# A nanobody at the strands of an AraC-type domain

A tyrosine, with its broad ring and polar tip, sits in the middle of a strand on our target, an AraC-type arabinose-binding/dimerisation domain-containing protein from Burkholderiales.

Here is the target, which may be one domain of the full protein: MIDLKIKHHFSGREYAKEMTLPARHYAETHSHNFDHLSILARGTVTVTIDGVEEMHVGPTCITIRAGQVHHIEALTDSVWFCVHAHEGTDPDKVDSVLIKEA

And here is the starting nanobody: QVQLVESGGGLVQPGGSLRLSCAASGFTFSDYSMNWVRQPPGKGLEWVSGIYRLTDLQTYADSVEGRFTIIRDNDKKMVYLQMTSLKTEDTAVYYCAREDREYDGVGEVELQVEGQGTQVTVSS

Backbone model:
């Protein structure tokens, strides 16, 4: 079982979810109610959105549109941030606001 | 039906070289990352090397880096493992494996071993 080492960062106006993804591991993220930014801070990944696969080398920033599910496969050890406009500060409630139910 | 057929193994002295081949069929070969794994005597499977589907990015286990080279030929649907400077520790059955792309949640990329493998024996 992989530990993504998830860290939650709240400013009061933004939320960033930090994830660490080792080489040869993948994560599939939920679709969200709003557009957001994803930052690949370090590493090389592929990102698959709507069946289209693209390679990204960090540092880089990608806009993810509302309703899109994205699959990330790490080719090297990688650190990934999902950044959202969000005014809450409770890590136990943030997913209920941001994640679109399938 | 996915088929992976390994060949090219044999008996070789330490310091020698071998080239393993893997013939793939039953799937769209260029859509998949391909890998070599090996099973030393009395041990479990050990990942050796991988080659990515979108670029020619190659990865190697620390124990073989600098000695082994993975090569793919999408037109012929072949994966090769060029092995040099072989050591007795490299003795194993070698399998090629296709990356499992049926992802669910978060996890380690799983490898699909389908063939019988090819025996490499490094011995004086």
């Amino acid at each position: 079982m992989i530990d993504l080492k998830i860290k939650h960062h709240f400013s009061g106006r933004e939320y960033a979810k930090e994830m660490t993804l080792p080489a040869r591991h993948y994560a599939e993220t939920h679709s969200h109610n709003f557009d957001h930014l994803s930052i690949l801070a370090r590493g090389t990944v592929t990102v698959t959105i709507d069946g289209v696969e693209e390679m990204h080398v960090g540092p880089t920033c990608i806009t993810i549109r509302a309703g899109q599910v994205h699959h990330i496969e790490a080719l090297t050890d990688s650190v990934w941030f999902c950044v959202h406009a969000h005014e809450g500060t409770d890590p136990d409630k943030v997913d209920s606001v941001l994640i679109k139910e399938a | 039906q996915v088929q992976l057929v390994e060949s090219g193994g044999g008996l070789v002295q330490p310091g020698g070289s071998l080239r393993l081949s893997c013939a793939a069929s039953g799937f769209t070969f260029s859509d998949y990352s391909m890998n070599w794994v090996r099973q030393p005597p009395g041990k479990g499977l050990e990942w050796v090397s991988g080659i990515y589907r979108l670029t020619d990015l190659q990865t190697y286990a620390d124990s073989v880096e600098g000695r082994f080279t993975i090569i793919r030929d999408n037109d012929k649907k072949m994966v090769y493992l060029q092995m040099t400077s072989l050591k007795t520790e490299d003795t194993a059955v070698y399998y090629c494996a296709r990356e499992d792309r049926e992802y669910d949640g978060v996890g380690e990329v799983e490898l699909q071993v389908e063939g019988q493998g090819t025996q490499v024996t490094v011995s004086s």

We number sequentially along each chain, without an antibody scheme, so that tyrosine is target Y26. Its stretch of strand runs from R24 to E28. The site also takes in the target's strand residues T44, T46, E53, M55, H71 and E73, and its loop residues I2, L75 and T76.

Each trial makes one change to the best design so far. Every structure and outcome comes from comparing computer predictions, and none is measured.

## Binder positions 57 and 103

We begin in the binder's CDR2 region, with L to K at position 57. By the model's reckoning, this variant is a weaker binder than the starting design, so we keep leucine. Neither version can be placed reliably on the target, which leaves no contacts to explain the difference.

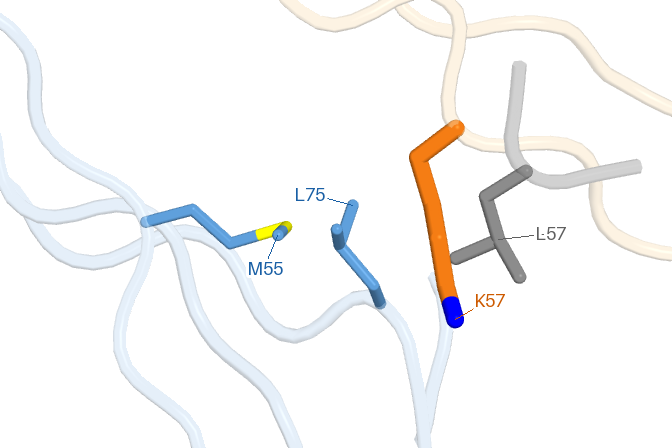
L to K at position 57, with the old side chain in gray, the new one in orange, and target M55 and L75 in blue. Each close-up shows one of several predicted models, with close polar atoms joined by dashes; only those that persist from model to model count as bonds in the text.

L to F at position 57 is likely beneficial for binding, relative to the start, and we carry it forward. The model now settles on a pose, with the phenylalanine against target T44, M55, L75 and T76. This largely nonpolar patch plausibly suits a broad ring better than a smaller leucine or a charged lysine.

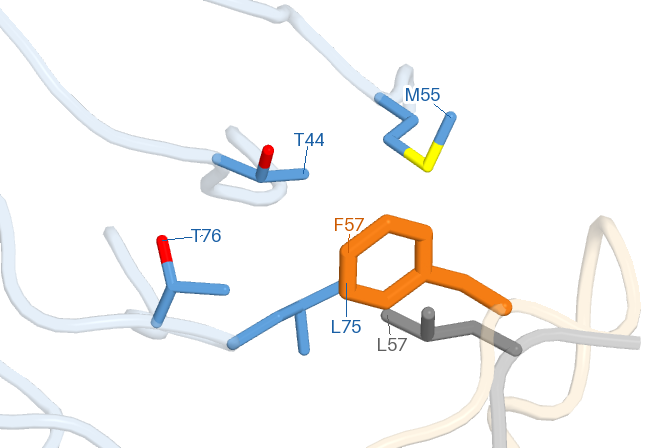
L to F at position 57, with target T44, M55, L75 and T76.

As for Y to K at position 103, in CDR3, the nanobody ends up with better predicted binding, and lysine joins the best design so far. The tyrosine rests against target Y26 and H71 and hydrogen-bonds to E73. Lysine lies along Y26 and E73 and forms a salt bridge with the latter. That charge pairing seems the likely benefit, even though binder T55 loses touch with target M55.

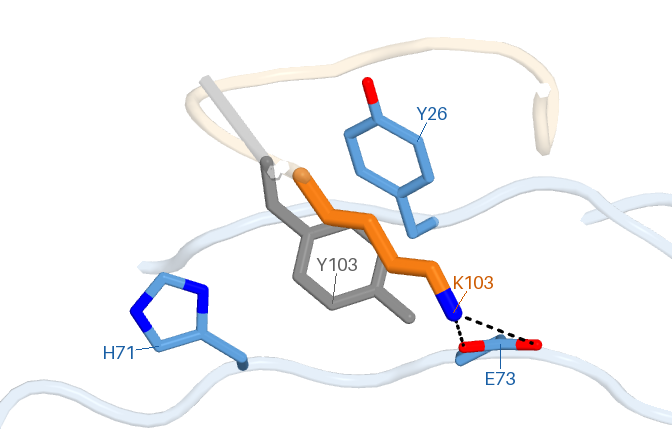
Y to K at position 103, with target Y26, H71 and E73.

## Position 52 and the CDR3 loop

Next comes Y to W at position 52, in CDR2. Our model estimates that it does not appreciably change binding, so tyrosine stays. Tyrosine touches target T46 and L75 and hydrogen-bonds to E53. Tryptophan gives up that bond and covers T46, E53 and M55, while binder T59 picks up target L75. It looks like an even trade.

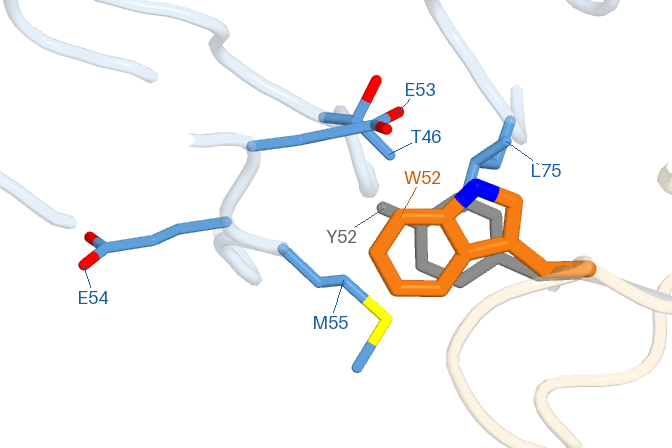
Y to W at position 52, with target T46, E53, E54, M55 and L75.

The variant with V to G at position 109 is one to drop: it is predicted to bind far worse. Valine makes a backbone-to-backbone hydrogen bond with target R24 and nestles against R24 and E73. With glycine, the binder has no dependable placement. Removing the side chain probably costs packing and loosens this part of CDR3.

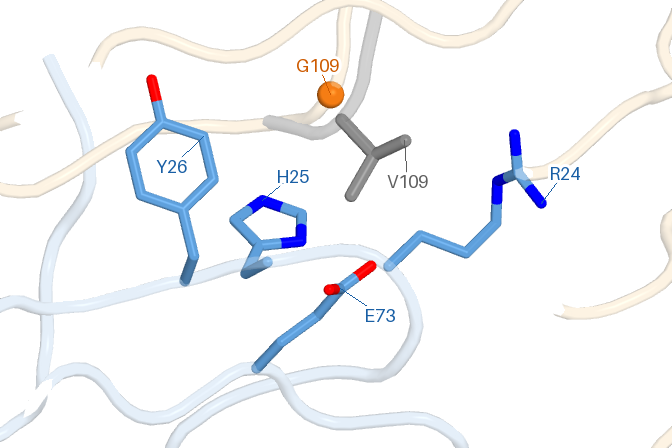
V to G at position 109, with target R24, H25, Y26 and E73.

Introducing G to I at position 107 is expected to lower binding sharply, so we keep glycine. Its backbone hydrogen-bonds to the backbone of target Y26, whereas isoleucine leaves the pose uncertain. Where main chains approach this closely, a branched side chain may have nowhere to go.

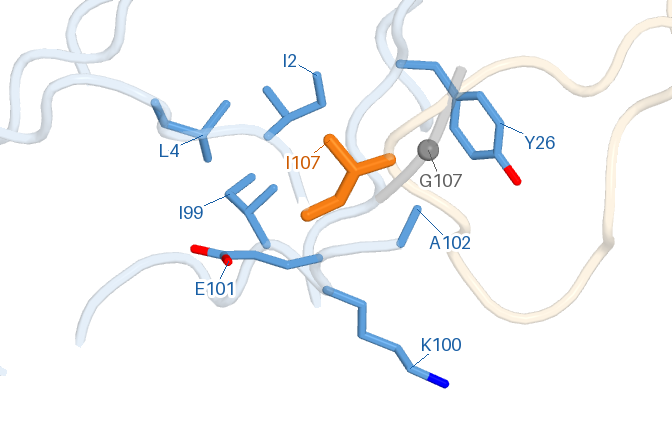
G to I at position 107, with target I2, L4, Y26 and I99 through A102.

Back in CDR2, we try Y to N at position 52. By the model's reckoning, this is about as good a binder as the best design so far, which stays as it is. Asparagine keeps the contact with target L75 but loses T46 and the hydrogen bond to E53, while binder T55 regains target M55. Apparently neither the ring nor that bond is essential.

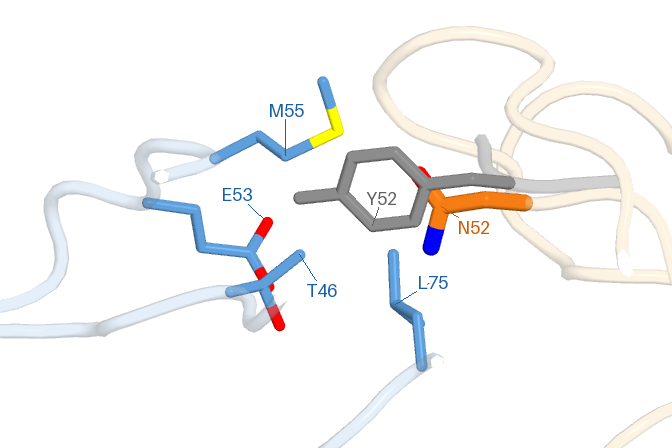
Y to N at position 52, with target T46, E53, M55 and L75.

G to Y at position 107 is likely very detrimental to binding, and we set it aside. In place of glycine's backbone pairing with target Y26, we get no trustworthy arrangement of the complex. Tyrosine does not branch next to the backbone as isoleucine does, so the difficulty seems to go beyond branching.

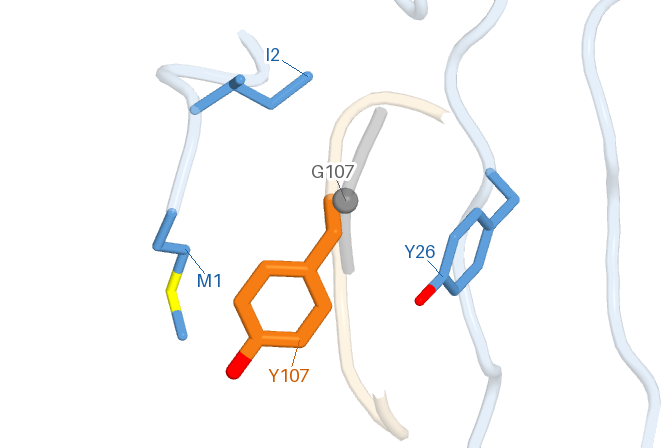
G to Y at position 107, with target M1, I2 and Y26.

As for K to L at position 103, the nanobody ends up binding worse in the model, and lysine stays. Lysine's packing against target Y26 and E73 disappears along with the salt bridge, and leucine only grazes E28 and H71. This suggests that a hydrocarbon side chain cannot stand in for lysine's reach and charge.

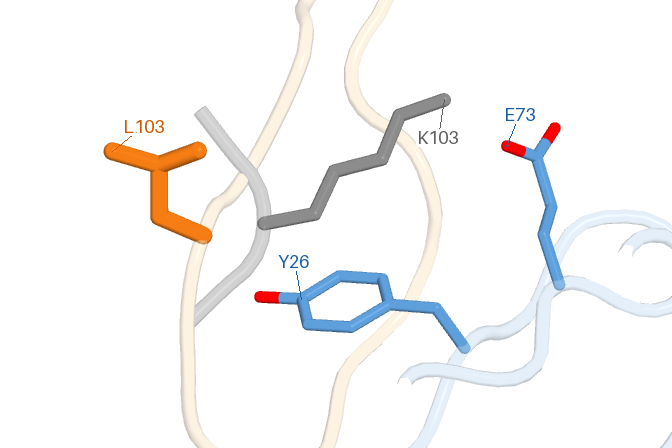
K to L at position 103, with target Y26 and E73.

Our model estimates that G to V at position 107 greatly diminishes binding, so glycine remains. The pose that joins this backbone to target Y26 is no longer predicted with any assurance. Even a compact valine may be too large, or may resist a backbone shape that glycine adopts easily.

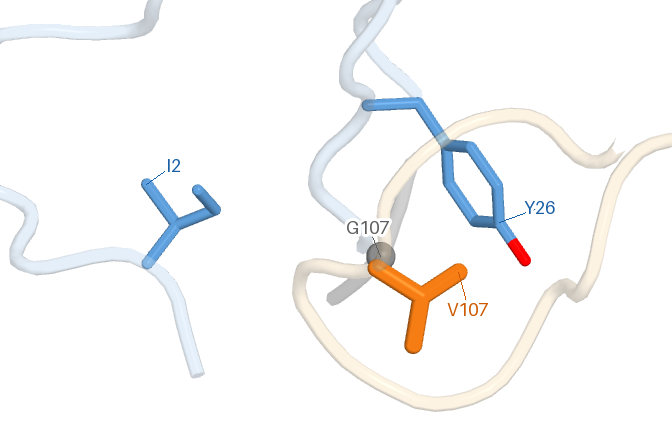
G to V at position 107, with target I2 and Y26.

## Target E53 and the strand around Y26

The variant with L to R at position 54, in CDR2, is one to leave behind, with weaker computed binding. Leucine simply leans on target E53, and arginine forms a salt bridge with it. You might expect that to help, but stripping water from charged groups and immobilising a long side chain may cost more than the pairing returns.

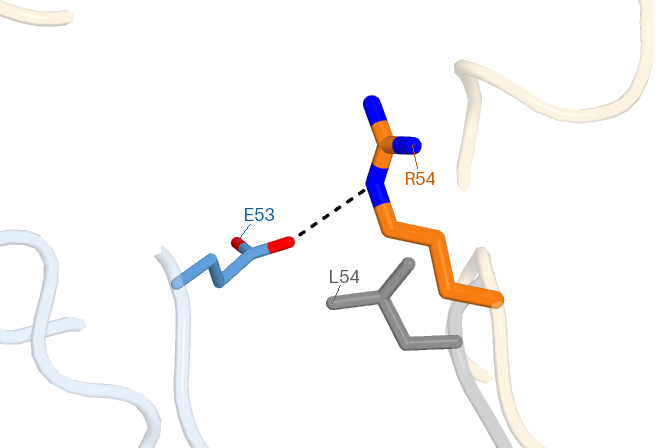
L to R at position 54, with target E53.

Introducing V to Q at position 109 is predicted to lower binding by a large margin, and we keep valine. Glutamine preserves the backbone bond to target R24 and the packing against R24 and E73, and adds a hydrogen bond to E73. Elsewhere, binder Y52 switches its hydrogen bond from target E53 to T46, and binder R53 and R101 gain salt bridges to target E73 and E53, respectively. The interface appears to shift, but these contacts do not explain the loss.

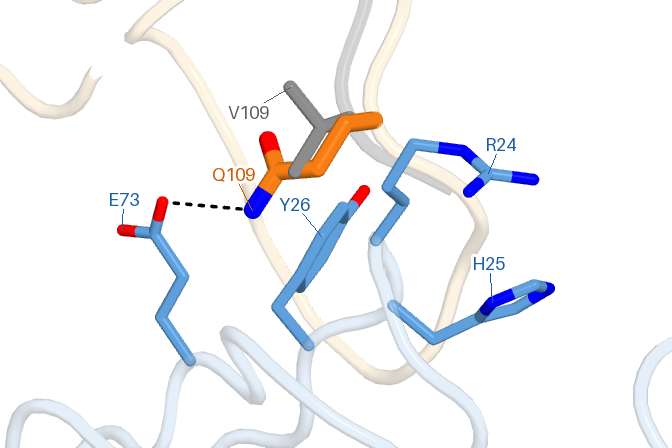
V to Q at position 109, with target R24, H25, Y26 and E73.

Now take G to M at position 107. By the model's reckoning, this is a far weaker binder than the best design so far, and it is discarded. Glycine's backbone bond to target Y26 again gives way to an unresolved pose. Methionine is flexible and unbranched, so simply having a sizeable side chain may be the problem.

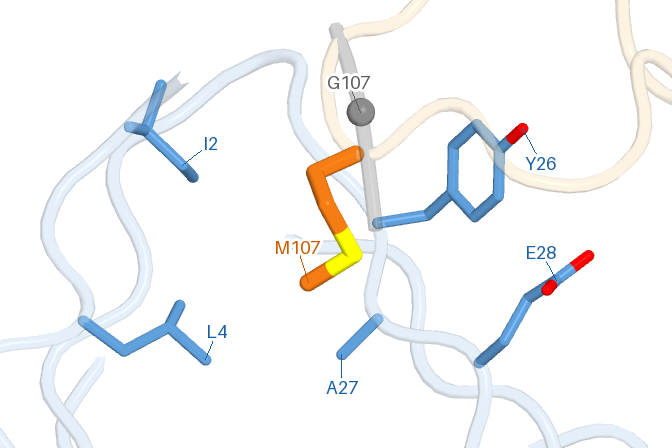
G to M at position 107, with target I2, L4, Y26, A27 and E28.

V to I at position 109 is likely highly detrimental to binding, so valine stays. Isoleucine retains the backbone bond to target R24 and the contacts with R24 and E73, and also reaches H25. Binder R53 gains a salt bridge to target E73. Nothing here accounts for the drop, though the glycine, glutamine and isoleucine results together suggest a narrow tolerance for size and shape.

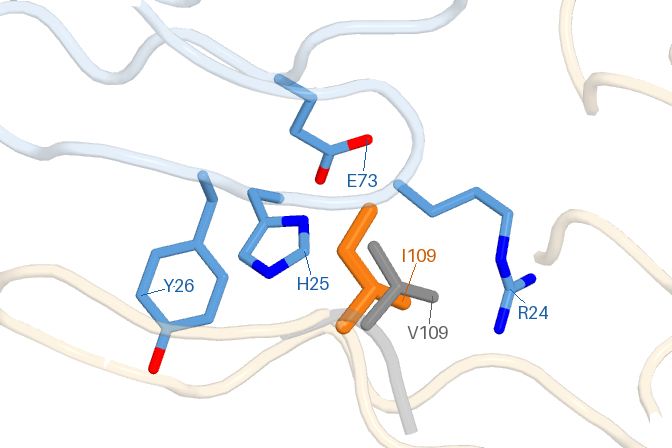
V to I at position 109, with target R24, H25, Y26 and E73.

As for V to S at position 106, modelled binding ends up about where it was, and we do not adopt the change. Valine touches target L4 and A27, while serine keeps only A27, and binder T59 gains contact with target L75. This CDR3 position seems to depend little on a hydrophobic side chain.

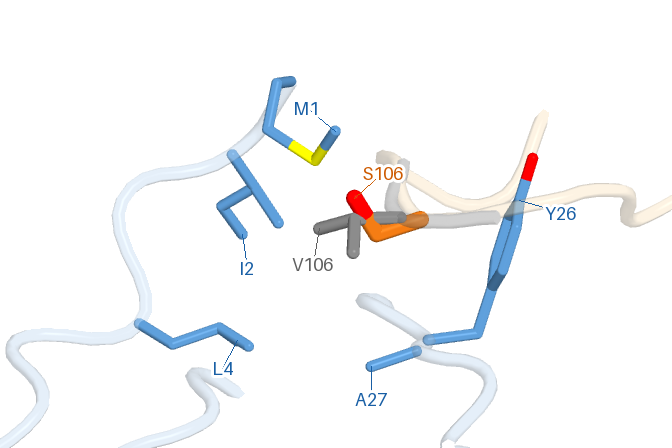
V to S at position 106, with target M1, I2, L4, Y26 and A27.

Our model estimates that L to Y at position 54 diminishes binding, so leucine remains. Both side chains sit against target E53, and the contacts offer no clear cause. Since arginine also loses ground, a smaller, nonpolar residue may fit this spot more comfortably.

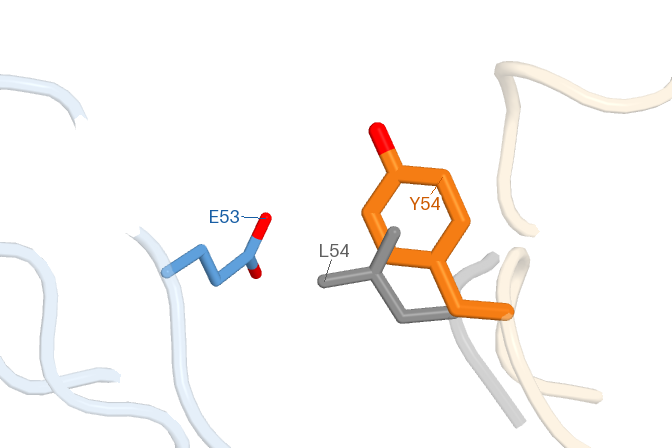
L to Y at position 54, with target E53.

The variant with G to A at position 105 is one to drop, as it is predicted to bind far worse. This CDR3 glycine shares a main-chain hydrogen bond with target E28, and with alanine the model cannot place the binder convincingly. The only addition is a methyl group, which points to very tight space or a backbone conformation that favors glycine.

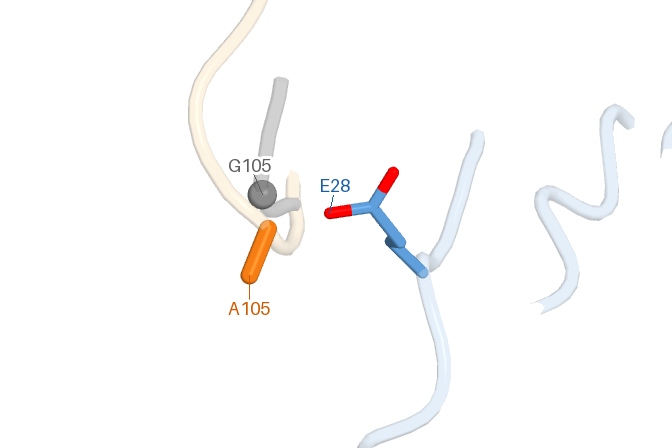
G to A at position 105, with target E28.

## The target's glutamates, E53 and E73

Introducing R to Y at position 53, in CDR2, is expected to raise binding, and we carry it forward. Arginine forms a salt bridge with target E53, whereas tyrosine both hydrogen-bonds to that glutamate and lies against it. Binder T55 and T59 also gain contact with target M55 and L75, respectively. The ring may help CDR2 sit more snugly while still giving the glutamate a polar partner.

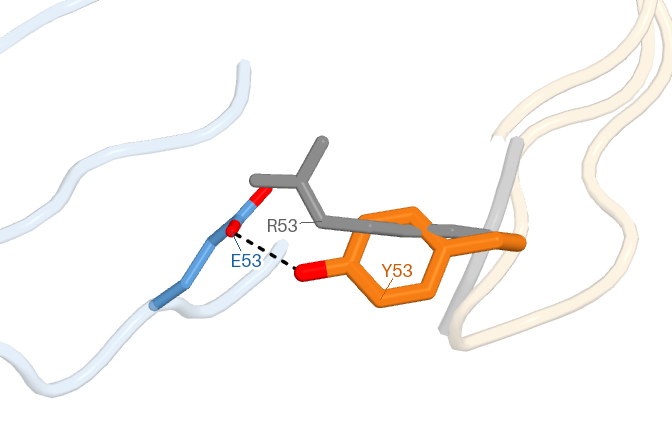
R to Y at position 53, with target E53.

On that background we try K to Y at position 103, restoring the starting residue. By the model's reckoning, this is a weaker binder than the best design so far, so lysine stays. Here lysine contacts target Y26, H71 and E73, with a backbone hydrogen bond to H71 and a salt bridge to E73. Tyrosine still touches Y26 and H71, but loses the bond to H71 and offers E73 only a hydrogen bond. Again, the positive charge appears to matter.

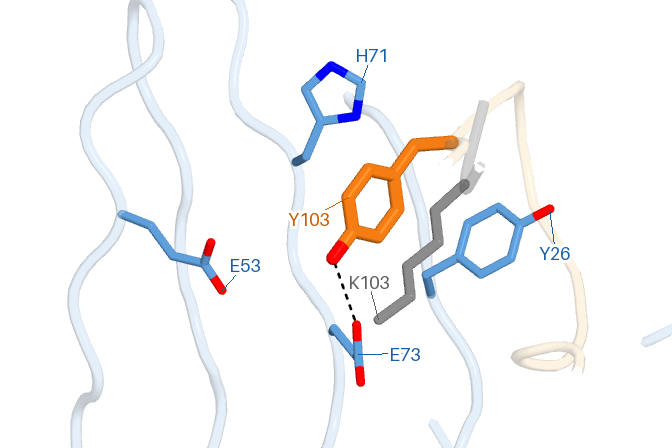
K to Y at position 103, with target Y26, E53, H71 and E73.

## The whole interface

The best design overall combines R to Y at position 53, L to F at position 57 and Y to K at position 103. It is predicted to bind far better than the start, with moderate confidence in the modelled interface.

Here is its sequence: QVQLVESGGGLVQPGGSLRLSCAASGFTFSDYSMNWVRQPPGKGLEWVSGIYYLTDFQTYADSVEGRFTIIRDNDKKMVYLQMTSLKTEDTAVYYCAREDREKDGVGEVELQVEGQGTQVTVSS

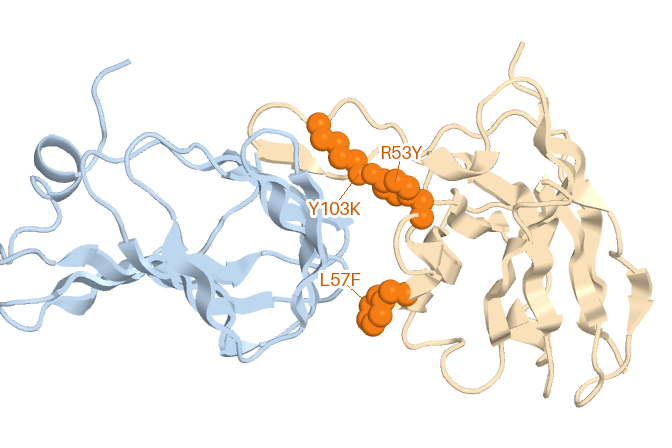
The final complex, with the target in pale blue, the binder in pale orange, and the side chains that differ from the start as orange spheres.

So what does this target want from a binder? The predictions favor a CDR3 that pairs backbone to backbone with the target's strand: binder G105 with E28, G107 with Y26, and V109 with R24. They favor keeping both glycines and that valine, since every replacement tried brings a large predicted loss. Position 106 accepts serine about as well as valine, and at position 103 the preference is for a long, positive lysine that reaches target E73.

In CDR2, the predictions favor phenylalanine at position 57, over the patch around target M55 and L75, with tyrosine at 53 and leucine at 54 against target E53. Position 52 is more forgiving, as tyrosine, tryptophan and asparagine fare about alike.

The predictions argue against adding side chains at those glycines, and against assuming that more contacts make a better interface. They also caution against answering every acidic residue with a positive charge: lysine is favored opposite target E73, but beside target E53, arginine loses to tyrosine at position 53 and to leucine at position 54.